A Nanobody Against an RNA Methyltransferase: Replacements at the Interface

The target was 23S rRNA (pseudouridine1915-N3)-methyltransferase from Candidatus Poseidoniales, an enzyme that methylates a pseudouridine in ribosomal RNA; the chain used may be one domain of it. The binder was a nanobody, a single antibody domain that usually grips its target through three variable loops, CDR1 to CDR3. Every structure here was computed, and every effect on binding is a computed interface prediction, not a laboratory measurement. Both chains are numbered sequentially from their first residue.

Target sequence: MCFLLASKRPPTHGLPSHRFPMIFCFVLGLHQGERFRQSMARVTVHFHGIPKEKAYRELIDMYAKRLKNRGVKIEFHSDKLSINAYVDRLDKLKGTLIFLDEGGELMDSIEFSNRVGRWKMETDETHLAIGPADGWPKAGDTFRRNRLSLSPLTFPHEMASSMLVEQLYRATEILRGSEYHKA

Starting binder sequence: QVQLVESGGGLVQAGGSLKVSCAASGRTSSIYAMAWFRQAPGKEREFVSGILKEYITQYADSVKGRFTISRDNTKNTVSLQMDSLKPEDTAVYYCAASLDRDADPFKLEEYDYWGQGTQVTVSS

Predicted starting complex, target first:
């Protein structure tokens, strides 16, 4: 099956043609398609506020760098947003929204890697949201939302934020078959 | 010692799209935060969108879902793709940079390097 190219020559700066011939195009289209999918963010992590402690900010930055081109993006939202405004903003996102919450679904690292793999293959984007420092609004249907839990233990907000990004990195390493995860 | 030059501004109809770009030169490897701010006539300069290194983004509430920031380290550029433009998006758009890894990316006073601005005008 021949993939179609706009031109048989490598484009220098534009799209010179929209005609598509030949078997040669199939190989190029496949490679470009894989690169395009790898560069698309399929999972976005949302934080309310920025980390105040330098150590946690550095950890998040380190794992965010390692997650580059692995389909994971990170967004900080201003802590001037009220809790309700933050939730309202999240509810307007297209795709699947999942709250990080102590009462959410628990899973081990392998199960989480499989979940991440499925999210990256889905048509819709997946949004993982860490709650504000004071927690999710108590008046609301938090129990009816899609929820994940990092642990039955309680952690400081900024530590939980750093842990989520590390666990996403670990999941991508498990999916790659690397030695990062040694269990 | 960072220099920033914006480009890509112009006139566009409401509902249209425009992309502005900012080319950085000088100590570009030291840049931690880059951001777009905008200033409409008679108003204060306000945060629009930011990016830490290439990895972590921020958006003002008024532009979330319509604007997309990206950074290309190979060309030392930051770009803002602006979709679904509204007349209230009319402003001079300024590129800004900070070398400070402790900077709050939302705060104007955290940015030490500024471009000259590019005009974006959205007609009704």
């Amino acid at each position: 099956m021949c993939f179609l190219l706009a031109s048989k020559r490598p484009p220098t700066h534009g799209l010179p043609s929209h005609r598509f011939p030949m078997i040669f195009c199939f190989v190029l289209g496949l490679h470009q398609g894989e690169r395009f999918r790898q560069s698309m963010a399929r999972v976005t992590v949302h934080f309310h506020g920025i980390p105040k402690e330098k150590a946690y900010r550095e950890l998040i930055d380190m794992y965010a760098k390692r997650l580059k081109n692995r389909g994971v993006k990170i967004e900080f939202h201003s802590d001037k947003l009220s809790i309700n405004a933050y939730v309202d903003r999240l509810d307007k996102l297209k795709g699947t929204l999942i709250f990080l919450d102590e009462g959410g679904e628990l899973m081990d690292s392998i199960e989480f890697s499989n979940r991440v793999g499925r999210w990256k293959m889905e048509t819709d984007e997946t949004h993982l949201a860490i709650g504000p420092a004071d927690g999710w609004p108590k008046a609301g249907d938090t129990f009816r939302r899609n929820r994940l839990s990092l642990s039955p233990l309680t952690f400081p907000h900024e530590m939980a934020s750093s842990m989520l990004v590390e666990q996403l990195y670990r999941a991508t390493e498990i999916l790659r078959g690397s030695e990062y995860h040694k269990a | 010692q960072v220099q920033l030059v914006e480009s890509g501004g112009g006139l566009v109809q409401a509902g249209g799209s425009l992309k502005v770009s900012c080319a950085a030169s000088g100590r570009t490897s030291s840049i931690y935060a880059m951001a777009w701010f905008r200033q409409a006539p008679g108003k204060e300069r306000e945060f629009v969108s930011g990016i830490l290194k290439e990895y972590i983004t921020q958006y003002a509430d008024s532009v979330k879902g319509r604007f997309t920031i990206s950074r290309d380290n190979t060309k030392n550029t930051v770009s803002l793709q602006m979709d679904s433009l509204k007349p209230e998006d009319t402003a001079v758009y300024y590129c800004a940079a900070s070398l400070d890894r402790d900077a709050d990316p939302f705060k104007l006073e955290e940015y030490d390097y500024w471009g000259q601005g590019t005009q974006v005008t959205v007609s009704s």

The site combined helices, a strand and nearby loops of the target. Its strand residues Ile74 to His77 offered backbone and nonpolar surface, and Ile50 added more of the latter. Around them lay charged groups: Arg57, Lys65, Lys68 and Arg89 were positive, Asp61 and Glu75 negative. In the starting model, the binder's CDR2 lay along the strand, with Thr57 pairing backbone to backbone with the target's Ile74 and Phe76. CDR3 reached Ile50, Arg57, His77 and Ser78. Each trial below made one replacement in the running best, which at first was the starting design.

Trial 1. The replacement was L52A, in CDR2. Leu52 had packed against the target's Phe76. Predicted annotation for L52A: strongly affinity-reducing. The running best was unchanged. The model gave no reliable placement for Ala52, but the loss of nonpolar bulk facing Phe76 may have contributed.

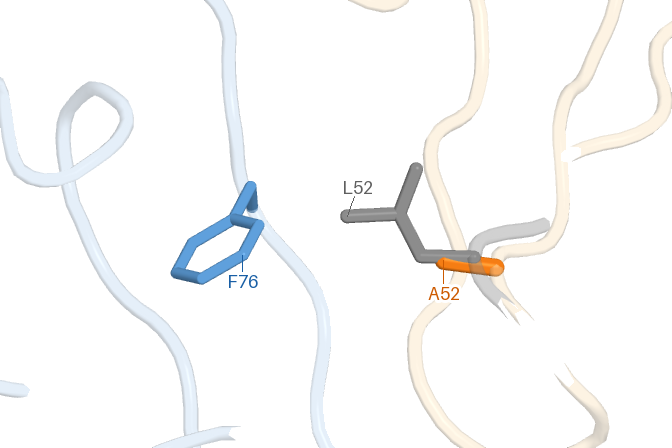
Close-up of L52A, with the old side chain in gray, the new one in orange and the target's Phe76 in blue. The close-ups each come from a single predicted structure, whose polar contacts are dashed; the text follows the consensus of the predictions, so the two can differ.

Trial 2. The replacement was E54G, also in CDR2. Glu54 had packed on the target's Lys68 and formed a salt bridge with it. In the event of E54G, affinity for the target would probably decrease, and by a large margin, so the running best stayed in place. The variant's pose was too uncertain to show whether the missing salt bridge was the cause.

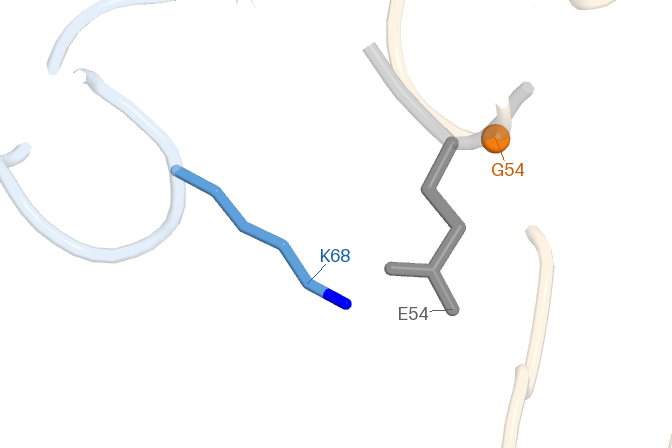
Close-up of E54G, with the variant laid onto the earlier design's pose and the target's Lys68 shown.

Trial 3. The replacement was Y59E, near the end of CDR2. Tyr59 had packed on the target's Glu75, while its backbone hydrogen-bonded to Arg89. Should Y59E be made, recognition of the target was predicted to deteriorate greatly; the running best did not change. No dependable contacts could be read for Glu59. A plausible reason is that a second negative charge beside Glu75 was unfavorable.

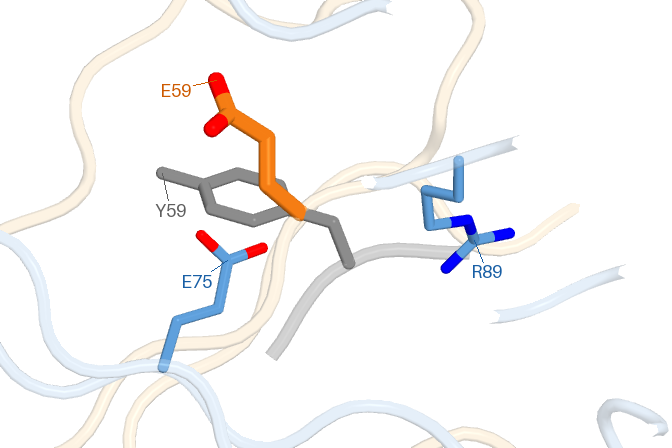
Close-up of Y59E, with the target's Glu75 and Arg89 shown.

Trial 4. The replacement was Q58M, in CDR2. Gln58 had packed against the target's Phe76. Versus the running best, the Q58M variant was probably the stronger binder, by a clear margin, and it became the new running best. Met58 packed on the same Phe76. The likely reason is that methionine, being nonpolar, suits an aromatic neighbor better than glutamine's polar amide does.

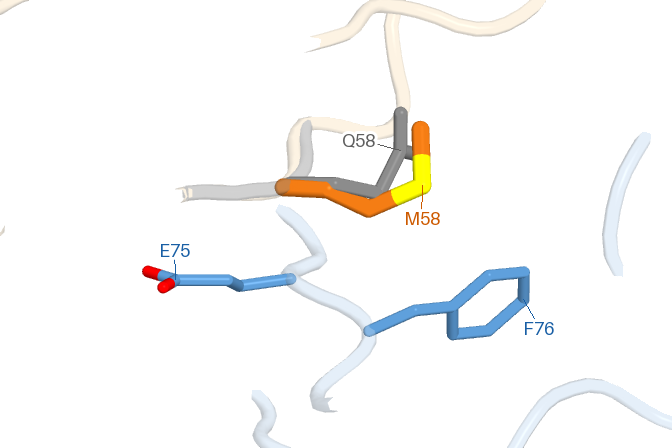
Close-up of Q58M, with the target's Glu75 and Phe76 shown.

Trial 5. The replacement was L52K, made in the design carrying Met58. Leu52 still packed on the target's Phe76. Predicted annotation for L52K: strongly affinity-reducing. The running best was kept. Lys52 formed a salt bridge with the target's Asp61, and the binder's Asp102 formed another with Arg57, but the backbone hydrogen bond from Ala103 to Arg57 was lost. The new charge pairs apparently did not repay the lost contacts.

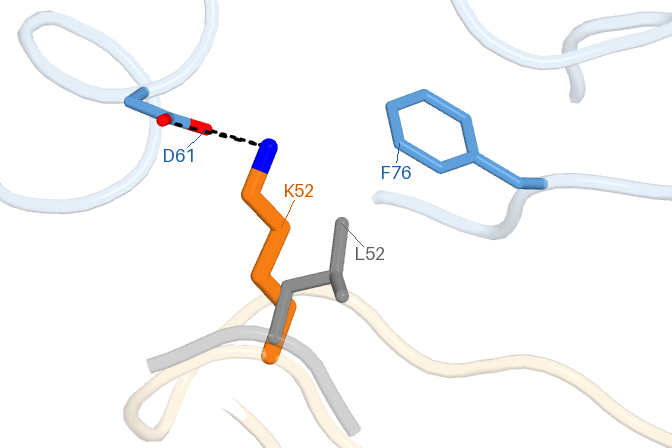
Close-up of L52K, with the target's Asp61 and Phe76 shown.

Trial 6. The replacement was I56T, in CDR2. Ile56 had packed among the target's Ala64, Ile74 and Phe76. In the event of I56T, affinity for the target would probably decrease, again by a large margin, leaving the running best as it was. Thr56 had no trustworthy pose. Threonine is smaller and more polar than isoleucine, which probably suits these nonpolar neighbors less well.

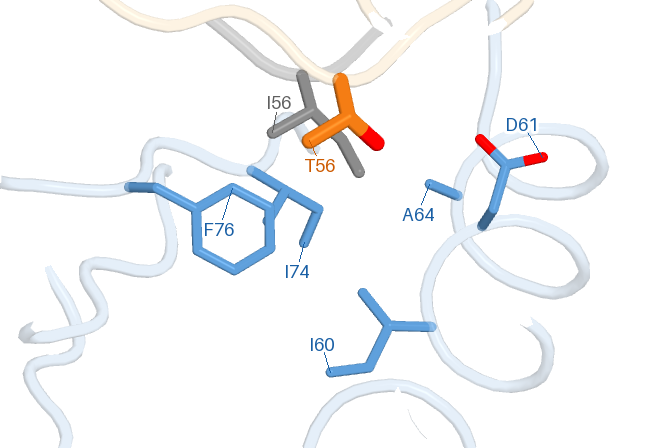
Close-up of I56T, with the target's Ile60, Asp61, Ala64, Ile74 and Phe76 shown.

Trial 7. The replacement was A103P, in CDR3. The backbone of Ala103 had hydrogen-bonded to the target's Arg57. Should A103P be made, recognition of the target was predicted to deteriorate greatly, and the running best stood. The model did not settle on a clear position for Pro103. Proline's ring restricts the backbone, which may have disturbed this stretch of the loop.

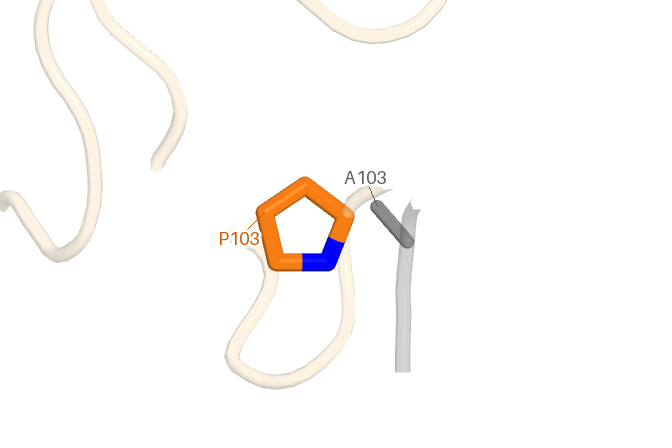
Close-up of A103P, where no target residue is close enough to be drawn.

Trial 8. The replacement was K53I, in CDR2. Lys53 had made no steady contact with the target. Versus the running best, the K53I variant was probably an equally good binder, so it was not carried forward. Ile53 made no steady contact either, which fits the lack of effect.

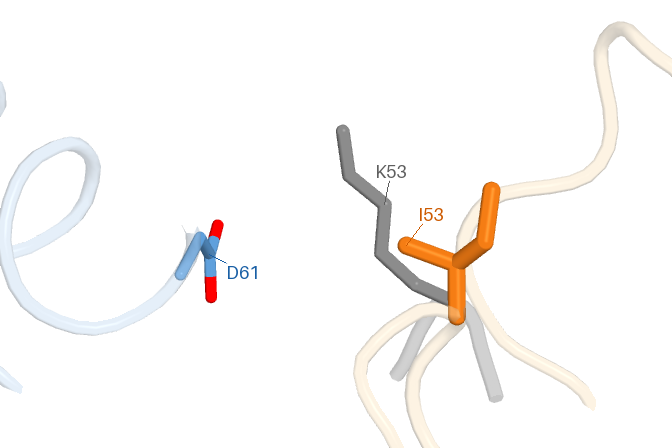
Close-up of K53I, with the target's Asp61 shown.

Trial 9. The replacement was F106H, in CDR3. In the running best, Phe106 packed on the target's Ile50, Phe76, His77 and Ser78. Predicted annotation for F106H: strongly affinity-reducing. The running best remained. His106 could not be placed with confidence. Histidine is aromatic too, but smaller and more polar, and so probably a poorer partner for Ile50 and Phe76.

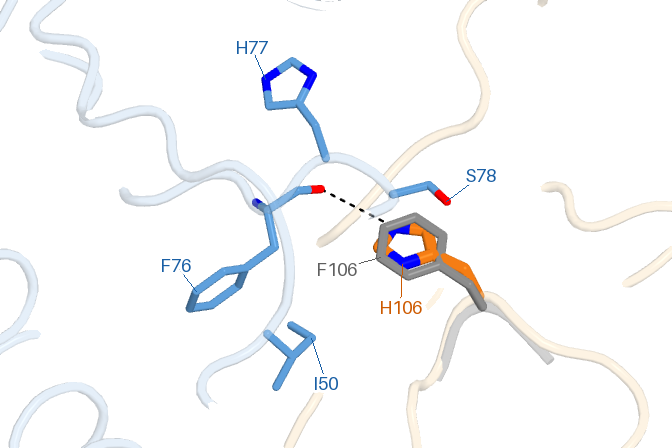
Close-up of F106H, with the target's Ile50, Phe76, His77 and Ser78 shown.

Trial 10. The replacement was E54G, the same as in Trial 2 but now alongside Met58. Glu54 still formed its salt bridge with the target's Lys68. In the event of E54G, affinity for the target would probably increase, by a large margin, and the variant became the new running best. Gly54 only grazed the target's Asp61, Ala64 and Lys65. Elsewhere, Ile56 gained packing on Glu75 and Tyr55 lost its packing on Ala64. These modest shifts do not explain so large a gain, nor why the result reversed once residue 58 had changed.

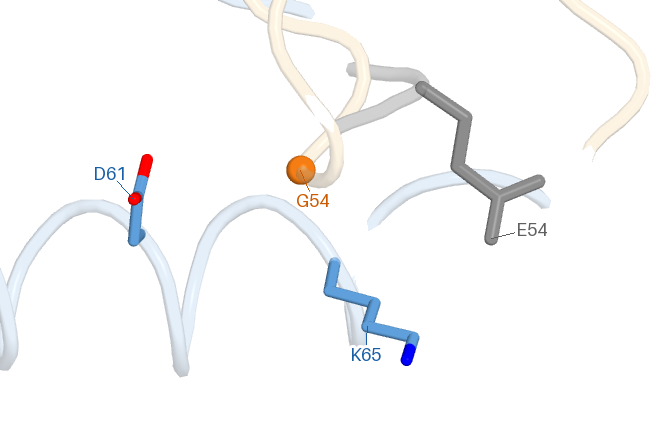
Close-up of E54G in the design with Met58, with the old binder laid onto the new pose and the target's Asp61 and Lys65 shown.

Trial 11. The replacement was M58S, in the design now carrying Gly54 and Met58. Met58 had packed on the target's Phe76. Should M58S be made, recognition of the target was predicted to deteriorate greatly; the running best was retained. Ser58 still touched Phe76 and its side chain hydrogen-bonded to that residue's backbone. However, Ile56 lost its packing on Ala64 and Glu75, and Tyr59 its backbone hydrogen bond to Arg89. Serine's small, polar side chain probably filled the space beside Phe76 poorly.

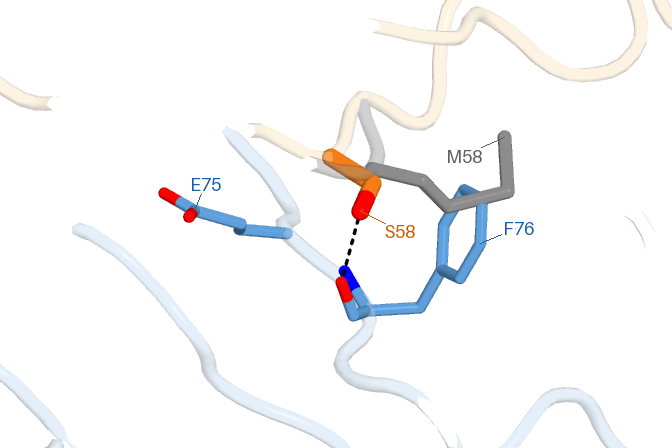
Close-up of M58S, with the target's Glu75 and Phe76 shown.

Trial 12. The replacement was A33I, in CDR1. Ala33 had no steady contact with the target. Versus the running best, the A33I variant was probably the weaker binder, by a large margin, and it was set aside. Ile33 did not touch the target steadily either, but the binder's Phe106 lost its packing on Phe76. The effect was perhaps indirect, with the bulkier side chain disturbing its surroundings within the binder.

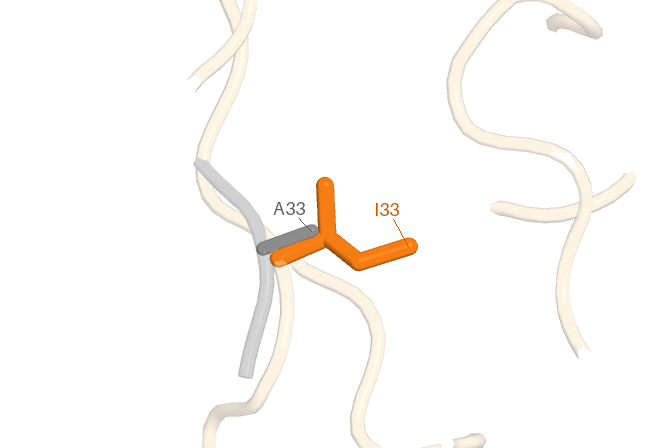
Close-up of A33I, where no target residue is close enough to be drawn.

Trial 13. The replacement was L52T. Leu52 had packed on the target's Phe76. Predicted annotation for L52T: affinity-neutral. The running best was not replaced. Thr52 hydrogen-bonded to the target's Asp61, Ile56 also packed on Asp61, and the binder's Arg101 gained a salt bridge with Asp61 and packing on Glu58. These polar contacts may have offset the lost packing on Phe76.

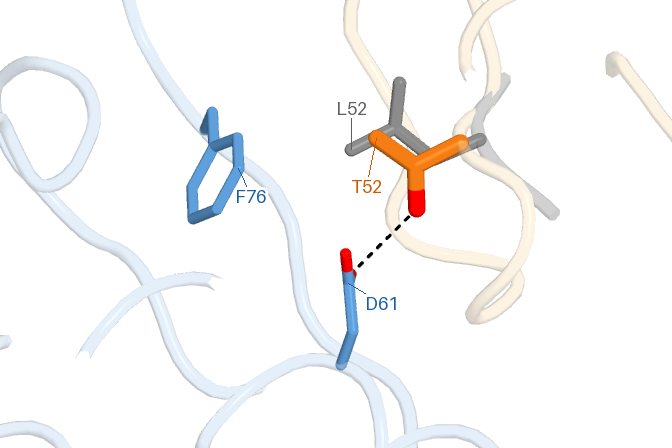
Close-up of L52T, with the target's Asp61 and Phe76 shown.

Trial 14. The replacement was L99F, in CDR3. Leu99 had made no steady contact with the target. In the event of L99F, affinity for the target would probably stay put, and the running best was left alone. Phe99 made no steady contact itself, though Arg101 gained a salt bridge with the target's Asp61. That extra pairing brought no predicted benefit, and the contacts do not show why.

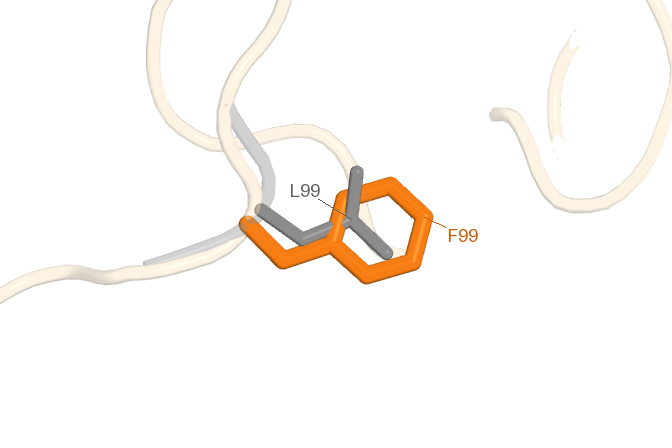
Close-up of L99F, where no target residue is close enough to be drawn.

Trial 15. The replacement was Y55R, in CDR2. Tyr55 had packed on the target's Lys65 and Lys68. Should Y55R be made, recognition of the target was predicted to deteriorate greatly, so the running best held. Arg55 kept only the contact with Lys68, and Ile56 lost its packing on Glu75. Placing a positive charge beside two lysines was probably unfavorable.

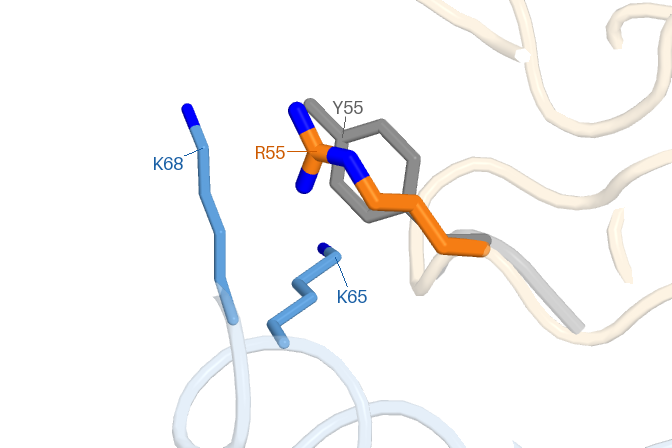
Close-up of Y55R, with the target's Lys65 and Lys68 shown.

The overall best was therefore the design from Trial 10, which carried Q58M and E54G and was predicted to bind far better than the starting design.

Final binder sequence: QVQLVESGGGLVQAGGSLKVSCAASGRTSSIYAMAWFRQAPGKEREFVSGILKGYITMYADSVKGRFTISRDNTKNTVSLQMDSLKPEDTAVYYCAASLDRDADPFKLEEYDYWGQGTQVTVSS

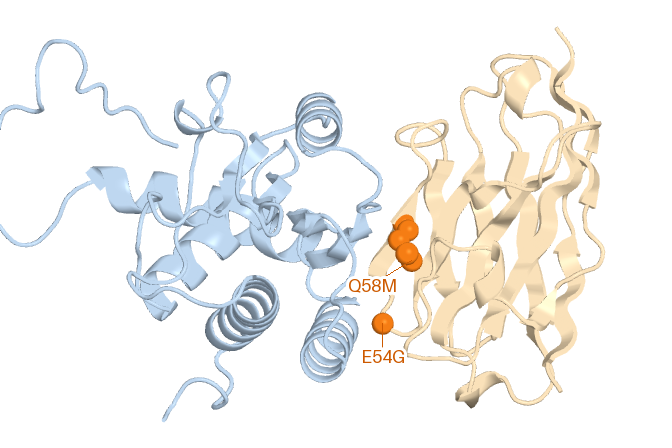
The whole final complex, with the target in pale blue, the binder in pale orange and the side chains that differ from the start as orange spheres.

For this target, the predictions favor a CDR2 that lays nonpolar side chains along the strand. Position 58 wants methionine against Phe76; glutamine was weaker and serine much weaker. Position 56 wants isoleucine rather than threonine. Position 52 is less simple: leucine served well, alanine and lysine did not, yet threonine matched leucine in the later design. Tyrosine is favored at position 55, where arginine would face Lys65 and Lys68, and at position 59, where glutamate would face Glu75. In CDR3, the predictions favor phenylalanine at 106 over histidine, and advise against proline at 103.

Context matters at position 54. Glycine was predicted to be harmful beside Gln58 but very helpful beside Met58, so it is best considered together with methionine at 58. A new salt bridge is no guarantee of a gain, as L52K and L99F showed. Positions away from the target also differ: 53 and 99 tolerated the one change tried at each, while isoleucine at 33 was costly. The final model also keeps salt bridges from the binder's Asp61 to the target's Arg89 and from the binder's Lys64 to the target's Glu75, along with Thr57's backbone pairing. None of these three positions was varied, so keeping them is a cautious choice, not a tested lesson.